# Reading the interface between a nanobody and an Hpt domain

Our target is an Hpt domain-containing protein from Flavobacterium: MAIHYNLAKVYAISDDDKDFVLQIVKLFVEEVPLDVKQIKEGINAKDYDHAYGYAHKINPTLSLLGMEAAHDEILQIEQWAKKQRQEKRN

Our starting nanobody, numbered sequentially along its chain: EVQLVESGGGLVQAGGSLRLSCAASGSISSSNWMGWYRQAPGKQRVVVASILGSGRTFYSNSVKGRFTISRDNAKNTVYLQMNSLKPEDTAVYYCWLFINVNEDYWGQGTQVTVSS

Predicted complex (target, then binder):
Amino acid sequence: MAIHYNLAKVYAISDDDKDFVLQIVKLFVEEVPLDVKQIKEGINAKDYDHAYGYAHKINPTLSLLGMEAAHDEILQIEQWAKKQRQEKRN
Amino acid sequence: EVQLVESGGGLVQAGGSLRLSCAASGSISSSNWMGWYRQAPGKQRVVVASILGSGRTFYSNSVKGRFTISRDNAKNTVYLQMNSLKPEDTAVYYCWLFINVNEDYWGQGTQVTVSS
């Protein structure tokens, strides 16, 4: 999988502070793959609360990284899981 | 539309403590990034700390160990506990909320003055 990203916004919110940027990038490297795994597991188990929660969690993070395709995909998954939650409970 | 309202600034002697609060109103998500910035007289505004909806925190090196950022998602409020204050911490402190790359919000700022 080729990951497209753009760190321009990360640098902007960090005022070009390399140590602050590194902290943010380290978080993304460590947590986003795990969160994506949790979304996948929630969908596979039809646990739509779980899938929604993790998709909702990472949505603004993907936007910050400039990962447009991944952000759009996760937003669609988030909306879909929200609908599944409501239909299941009705 | 989102509004951010800061409070808790003031005058304090070096070594003292202050707690800043920033309440966000409007349509926001508990997953949004929030943070604090500061602008000292004659200097550019710089990042102090930020916090994710999950509670994960980030700090500039100048405040690490002295300041603690936290949030109450039920109240859409972010806090900055400032301990061991130094005259160098004197600045206007601004609250920040990130929605997406095209939309973020800033408070009007609260003055913190640390006297020696």
């Amino acid at each position: 999988m080729a990951i497209h990203y753009n760190l321009a916004k990360v640098y902007a919110i960090s005022d070009d502070d390399k140590d602050f940027v590194l902290q943010i990038v380290k978080l993304f490297v460590e947590e986003v793959p795990l969160d994506v795994k949790q979304i996948k597991e929630g969908i596979n188990a039809k646990d739509y609360d779980h899938a929604y929660g993790y998709a909702h969690k990472i949505n603004p993070t993907l936007s910050l990284l400039g990962m447009e395709a991944a952000h759009d995909e996760i937003l669609q998954i988030e909306q879909w899981a929200k609908k599944q939650r409501q239909e299941k409970r009705n | 539309e989102v509004q951010l309202v800061e409070s808790g600034g003031g005058l304090v002697q070096a070594g003292g403590s202050l707690r800043l609060s920033c309440a966000a109103s409007g349509s926001i998500s508990s997953s949004n990034w929030m943070g604090w910035y500061r602008q000292a007289p004659g200097k550019q505004r710089v990042v102090v700390a930020s916090i994710l909806g999950s509670g994960r925190t980030f700090y500039s090196n100048s405040v690490k160990g002295r300041f603690t950022i936290s949030r109450d998602n039920a109240k859409n409020t972010v806090y900055l506990q400032m301990n061991s204050l130094k005259p160098e911490d004197t600045a206007v402190y601004y609250c920040w909320l990130f929605i997406n790359v095209n939309e973020d919000y800033w408070g009007q700022g609260t003055q913190v003055t640390v006297s020696s």

Every structure and binding outcome here is a computed prediction, untested by experiment.

## CDR2 and the surface around the target's Leu27

Trial 1 makes three substitutions in the binder: leucine 52 to valine, arginine 56 to serine and phenylalanine 58 to isoleucine. All three old residues touch the target's Leu27. Arg56 also forms salt bridges with its Glu30 and Glu31, and Phe58 covers its Phe20, Gln23 and Ile24. Predicted affinity improves, and this becomes our working design. Val52 and Ser56 keep Leu27, Ile58 keeps the rest of the patch, and the binder's Ser54 and Ser56 hydrogen-bond to Glu31. Perhaps the loop seats better, though we cannot credit any one substitution.

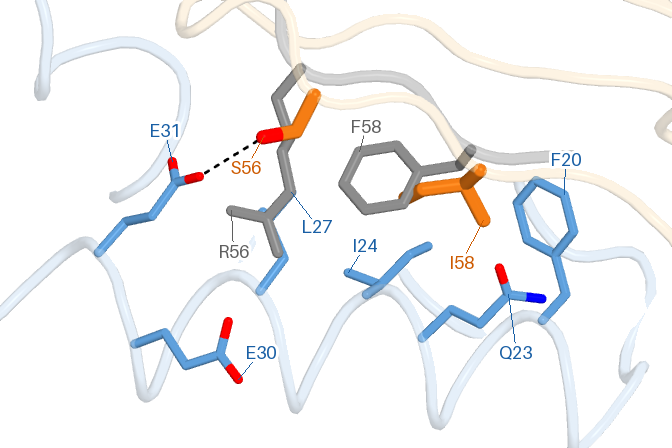
Phenylalanine 58 to isoleucine and arginine 56 to serine near the target's Phe20, Leu27 and Glu31, with old side chains gray, new ones orange and target residues blue. Here and below, any dashes link polar atoms that lie close in one sampled model; the discussion ignores those that don't recur across predictions.

## Where the three loops meet the target

Trial 2 changes tryptophan 33 to histidine, threonine 57 to alanine and aspartate 104 to glutamate. Trp33 touches the target's Ile24 and Leu64, Thr57 has no lasting contact, and Asp104 pairs with the target's Lys9. All told, the variant is predicted to bind more strongly, so we keep all three. His33 meets the target's Phe28, Pro60 and Thr61, hydrogen-bonding to the threonine. Glu104 preserves the salt bridge, and Ala57 stays out of contact. A compact polar ring may suit this partly polar spot.

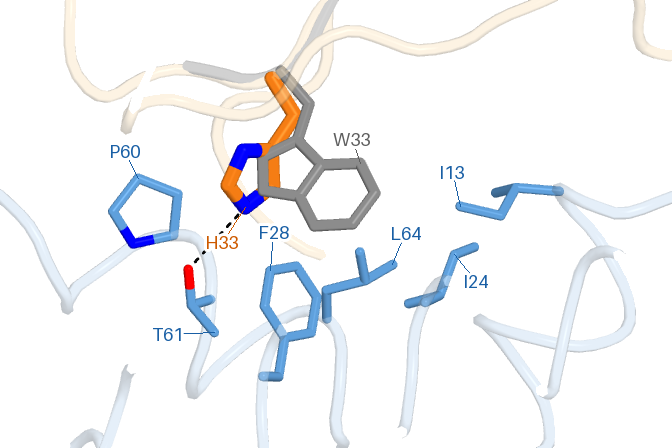
Tryptophan 33 to histidine, with the target's Phe28, Pro60, Thr61 and Leu64.

Trial 3 tries valine 52 to leucine, isoleucine 58 to phenylalanine and phenylalanine 98 to tyrosine. On the target, Val52 touches Leu27 and Phe28; Ile58 touches Phe20, Gln23, Ile24 and Leu27; and Phe98 touches Lys9, Ser63 and Leu64. We expect much weaker binding than the working design's. Tyr98 adds hydrogen bonds to Ser63, but Leu52 only grazes Leu27, Phe58 loses it, and the binder's His33 leaves Phe28. Lost packing may outweigh the new bonds.

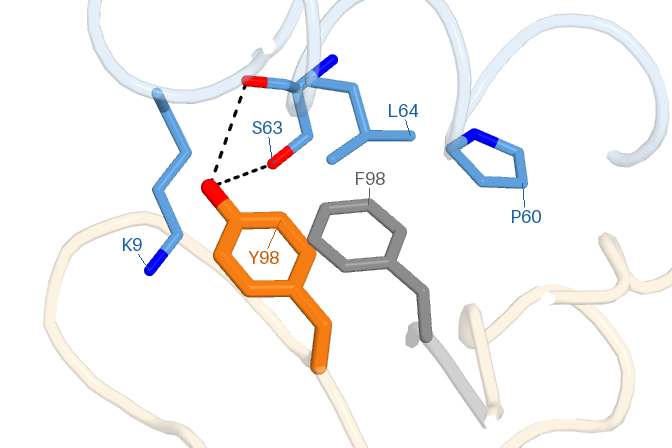
Phenylalanine 98 to tyrosine, with the target's Lys9, Pro60, Ser63 and Leu64.

Trial 4 brings histidine 33 to arginine, isoleucine 99 to leucine and asparagine 100 to serine. His33 sits against the target's Phe28, Pro60 and Thr61, while Ile99 and Asn100 just brush its Pro60 and Ser63, respectively. Predicted affinity is badly compromised. No reliable binding arrangement emerges, so we can only suspect the long, charged arginine in a largely nonpolar recess.

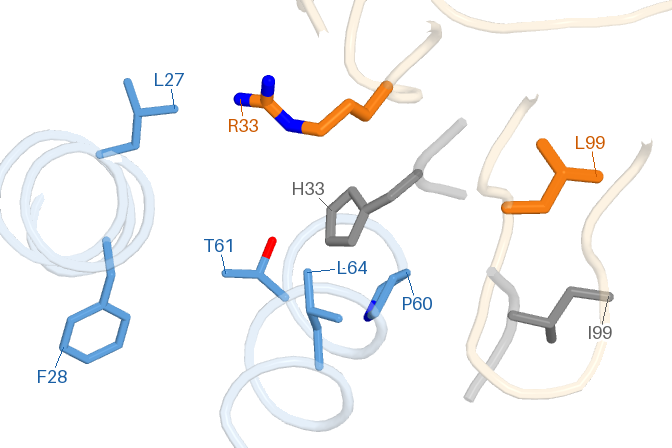
Histidine 33 to arginine and isoleucine 99 to leucine, with the target's Phe28, Pro60 and Thr61.

Trial 5 is tyrosine 59 to asparagine. Tyr59 hydrogen-bonds through its backbone to the target's Gln23. Overall, the variant is modelled to bind about as well, and we keep tyrosine. Asn59 makes only glancing contact with the target's Phe20 and Gln23, suggesting that neither the ring nor that bond is essential.

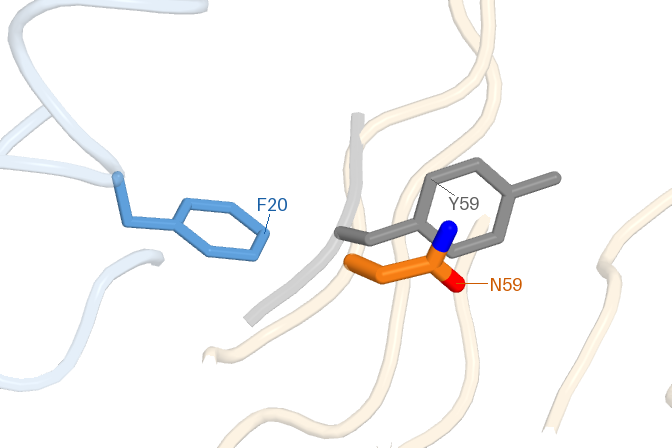
Tyrosine 59 to asparagine, beside the target's Phe20.

Trial 6 is phenylalanine 98 to isoleucine. The ring lies against the target's Lys9, Ser63 and Leu64. This variant is expected to bind far more weakly than the working design. Ile98 retains only Lys9. It is still hydrophobic, but a short, branched chain probably cannot span the same surface.

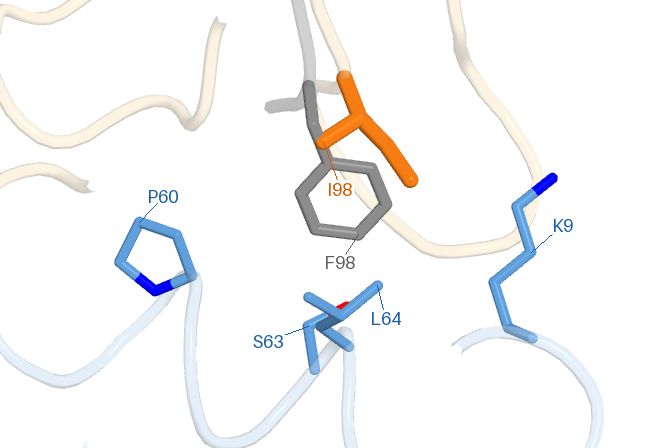
Phenylalanine 98 to isoleucine, with the target's Lys9, Ser63 and Leu64.

## CDR2 and its neighbouring helices

Trial 7 is isoleucine 58 to valine, where Ile58 touches the target's Phe20, Gln23, Ile24 and Leu27. Predicted affinity is essentially unaltered, and isoleucine stays. Val58 loses only Leu27, a contact apparently dispensable from this position.

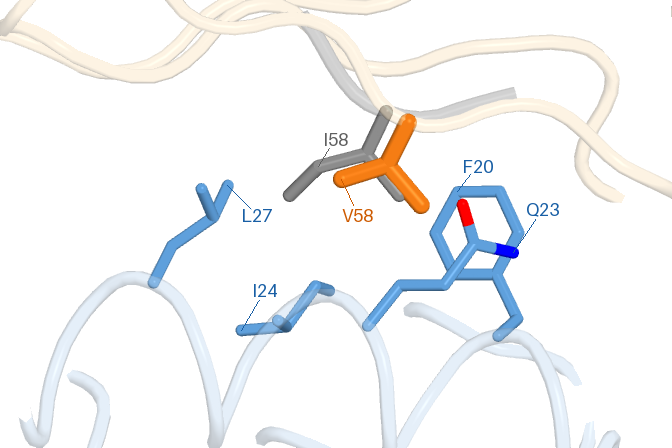
Isoleucine 58 to valine, with the target's Phe20, Gln23, Ile24 and Leu27.

Trial 8 is tyrosine 59 to phenylalanine, back at the backbone bond to the target's Gln23. On balance, the variant is predicted to bind much the same, so tyrosine remains. The bond survives, and the missing hydroxyl seems to matter little.

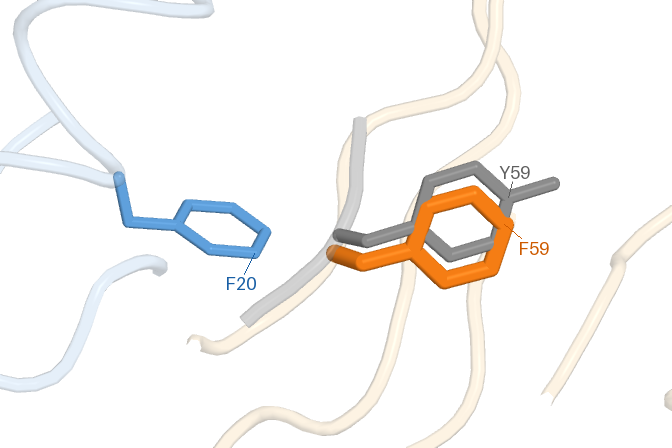
Tyrosine 59 to phenylalanine, beside the target's Phe20.

Trial 9 takes that same residue, with its bond to Gln23, from tyrosine 59 to tryptophan. We expect binding far below the working design's. The bond persists, but the binder's His33 loses the target's Phe28, and its Tyr37 loses a hydrogen bond to the target's Ile13 backbone, while its Val47 gains one there. Since asparagine and phenylalanine are tolerated, the larger ring may be shifting the binder.

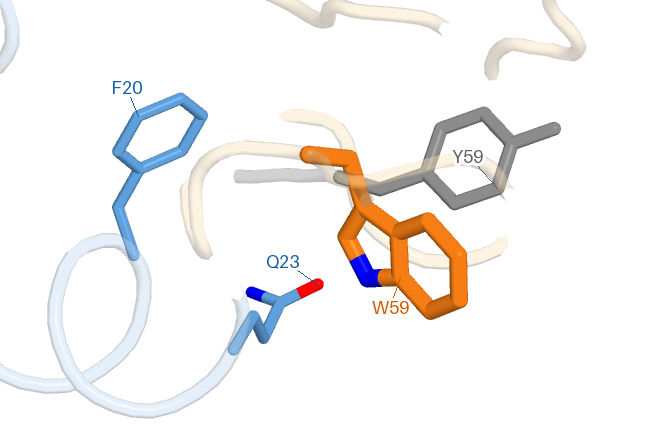
Tyrosine 59 to tryptophan, with the target's Phe20 and Gln23.

Trial 10 is glycine 53 to valine. Gly53 has no side chain and no stable target contact. Predicted affinity improves, and Val53 joins the working design. It rests against the target's Lys57, while the binder's Ser30 and Ser31 take over from Ser29 at the target's His56. Valine probably fills vacant space, and the hydrocarbon stem of a lysine makes a reasonable partner for it.

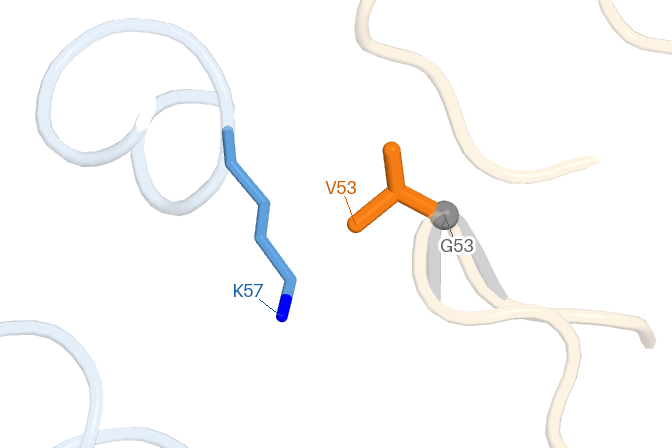
Glycine 53 to valine, beside the target's Lys57.

## The surface from the target's Phe28 to Leu64

Trial 11 combines histidine 33 to leucine, valine 52 to leucine and phenylalanine 98 to tryptophan. On the target, His33 touches Phe28 and Pro60 and hydrogen-bonds to Thr61; Val52 meets Leu27 and Phe28; and Phe98 spans Lys9, Pro60, Ser63 and Leu64. All told, the variant is predicted to bind much more weakly. Leu52 keeps its partners, but Leu33 makes only faint contacts and has no side-chain hydrogen bond to offer, while Trp98 loses Lys9 and Ser63. Either loss could contribute.

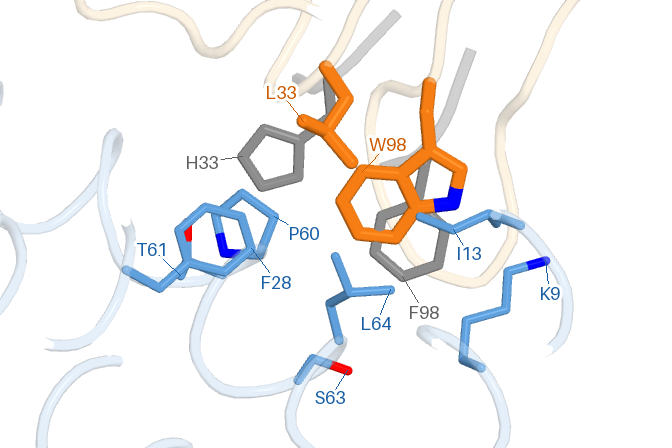
Phenylalanine 98 to tryptophan and histidine 33 to leucine, with the target's Lys9, Phe28, Thr61 and Leu64.

Trial 12 makes serine 50 to lysine, valine 52 to aspartate and phenylalanine 98 to histidine. Ser50 touches the target's Phe20, Val52 its Leu27 and Phe28, and Phe98 its Lys9, Pro60, Ser63 and Leu64. The expected binding is far weaker than the working design's. The variant cannot be placed on the target with confidence. Burying charges against hydrophobic residues is costly, which is one plausible explanation.

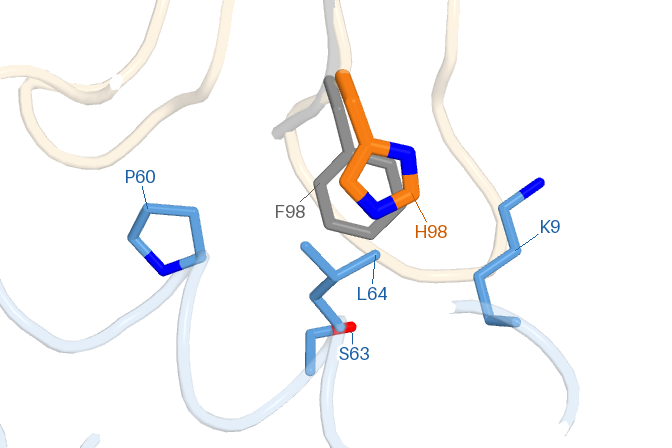
Phenylalanine 98 to histidine, overlaid on the working design's pose, with the target's Lys9, Pro60, Ser63 and Leu64.

Trial 13 groups histidine 33 to arginine, serine 56 to leucine and isoleucine 58 to valine. His33 bonds to the target's Thr61, Ser56 bonds to its Glu31, and Ile58 covers its Phe20, Gln23, Ile24 and Leu27. Predicted affinity falls sharply, again without a trustworthy complex. Val58 was tolerated alone, so suspicion falls on Arg33, shared with trial 4, and on Leu56, whose side chain cannot bond to a glutamate.

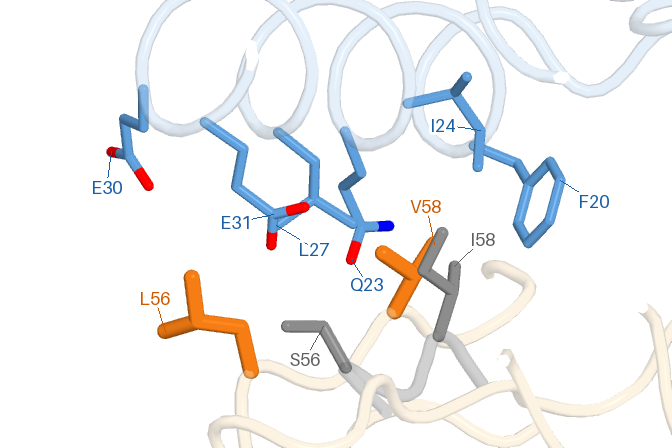
Isoleucine 58 to valine and serine 56 to leucine, with the target's Phe20, Ile24, Leu27 and Glu31.

Trial 14 is phenylalanine 98 to tyrosine on its own, at the ring spanning the target's Lys9, Pro60, Ser63 and Leu64. Overall, this variant is modelled to bind more weakly. Tyr98 hydrogen-bonds to Ser63 but loses Pro60, and the binder's Tyr37 and Val47 lose their bonds to the target's Ile13 and Asp15, though others form nearby. Making room for the hydroxyl may cost more than its bond returns.

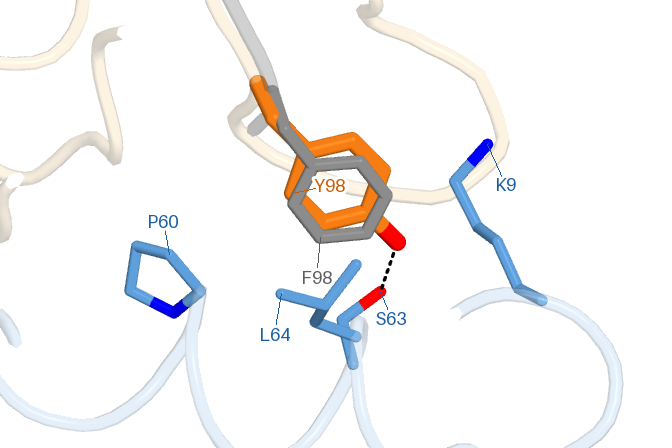
Phenylalanine 98 to tyrosine, with the target's Lys9, Pro60, Ser63 and Leu64.

Trial 15 is valine 52 to phenylalanine, where Val52 touches the target's Leu27 and Phe28. We expect stronger binding than the working design's, and carry Phe52 forward. The ring keeps both partners and adds the target's Ile24, although the binder's His33 gives up Phe28 and its Tyr59 loses the bond to Gln23. A broad, flat ring probably covers this hydrophobic patch more fully. Leucine appears only in designs with lower predicted affinity, so shape may matter as well as size.

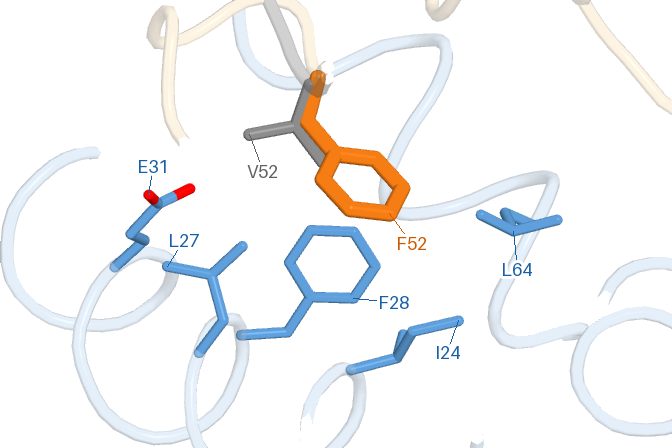
Valine 52 to phenylalanine, with the target's Ile24, Leu27 and Phe28.

Trial 16 is phenylalanine 98 to leucine, again facing the target's Lys9, Pro60, Ser63 and Leu64. Predicted affinity is severely compromised. Leu98 merely skims Lys9 and Leu64. As with isoleucine, an aliphatic chain seems unable to replace the ring's reach.

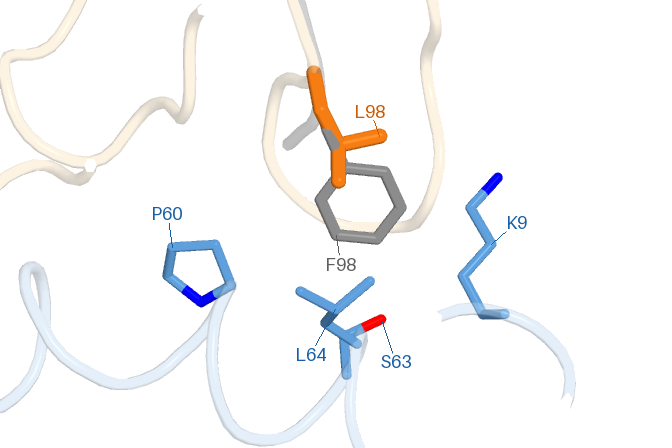
Phenylalanine 98 to leucine, with the target's Lys9, Pro60, Ser63 and Leu64.

Trial 17 makes serine 30 to aspartate, histidine 33 to tryptophan and isoleucine 58 to leucine. On the target, Ser30 bonds to His56, His33 meets Pro60 and Thr61, and Ile58 covers Phe20, Gln23 and Ile24. All told, the variant is predicted to bind far more weakly. Asp30 and Leu58 keep their partners, and Trp33 still bonds to Thr61 while adding the target's Leu27 and Leu64. However, the binder's Phe52 shifts from Ile24 toward the target's Lys57 and Pro60. The two large rings may crowd each other, but the contacts do not settle the cause.

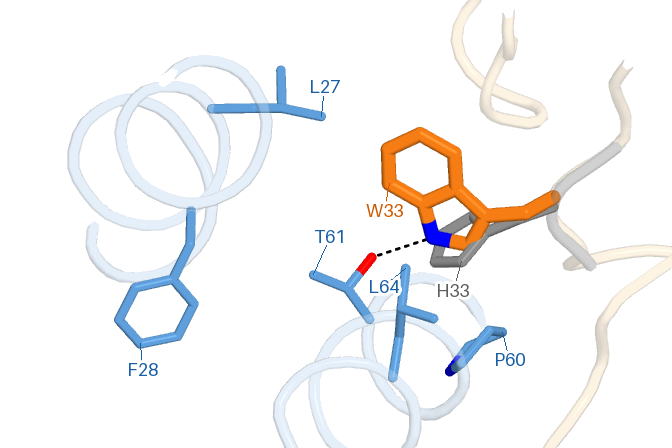
Histidine 33 to tryptophan, with the target's Leu27, Pro60, Thr61 and Leu64.

## The whole interface

The best design comes from trial 15 and carries the substitutions of trials 1, 2 and 10, with phenylalanine replacing valine at 52. Its interface is confidently modelled, and its predicted binding is far stronger than the starting nanobody's.

Here is its sequence: EVQLVESGGGLVQAGGSLRLSCAASGSISSSNHMGWYRQAPGKQRVVVASIFVSGSAIYSNSVKGRFTISRDNAKNTVYLQMNSLKPEDTAVYYCWLFINVNEEYWGQGTQVTVSS

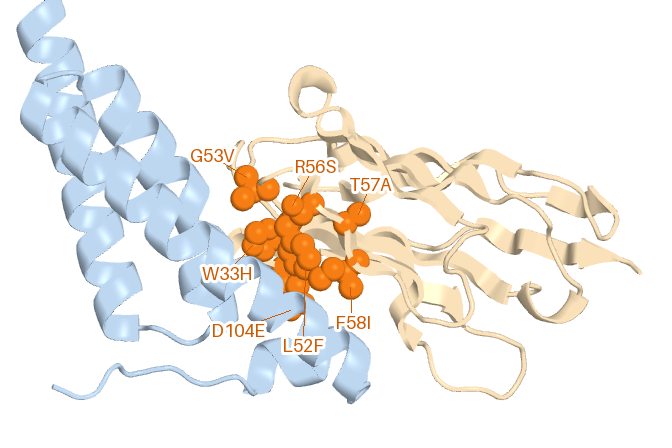
The final complex, with the target pale blue, the binder pale orange and side chains that differ from the start as orange spheres.

So what does this target want? The predictions favor phenylalanine at binder position 52, over the target's Ile24, Leu27 and Phe28, and at 98, across its Lys9, Pro60, Ser63 and Leu64. They favor valine at 53 against the target's Lys57, and isoleucine or valine at 58 over its Phe20 and Ile24. Histidine at 33, bonded to the target's Thr61, also appears suitable, though it was never tested alone.

Around that core, the favored design keeps serines at 30 and 31 for the target's His56, serines at 54 and 56 for its Glu31, and an acidic residue at 104 for its Lys9. The binder's Tyr37, Val47 and Trp96 hold the target's stretch from Ile13 to Asp15, but were never varied.

The predictions argue against isoleucine, leucine or tyrosine at 98 and tryptophan at the otherwise tolerant 59. Less certainly, because these came in groups, they disfavor arginine, leucine or tryptophan at 33 and charges at 50 and 52. Here they favor a close fit on the hydrophobic surfaces, even over an extra hydrogen bond.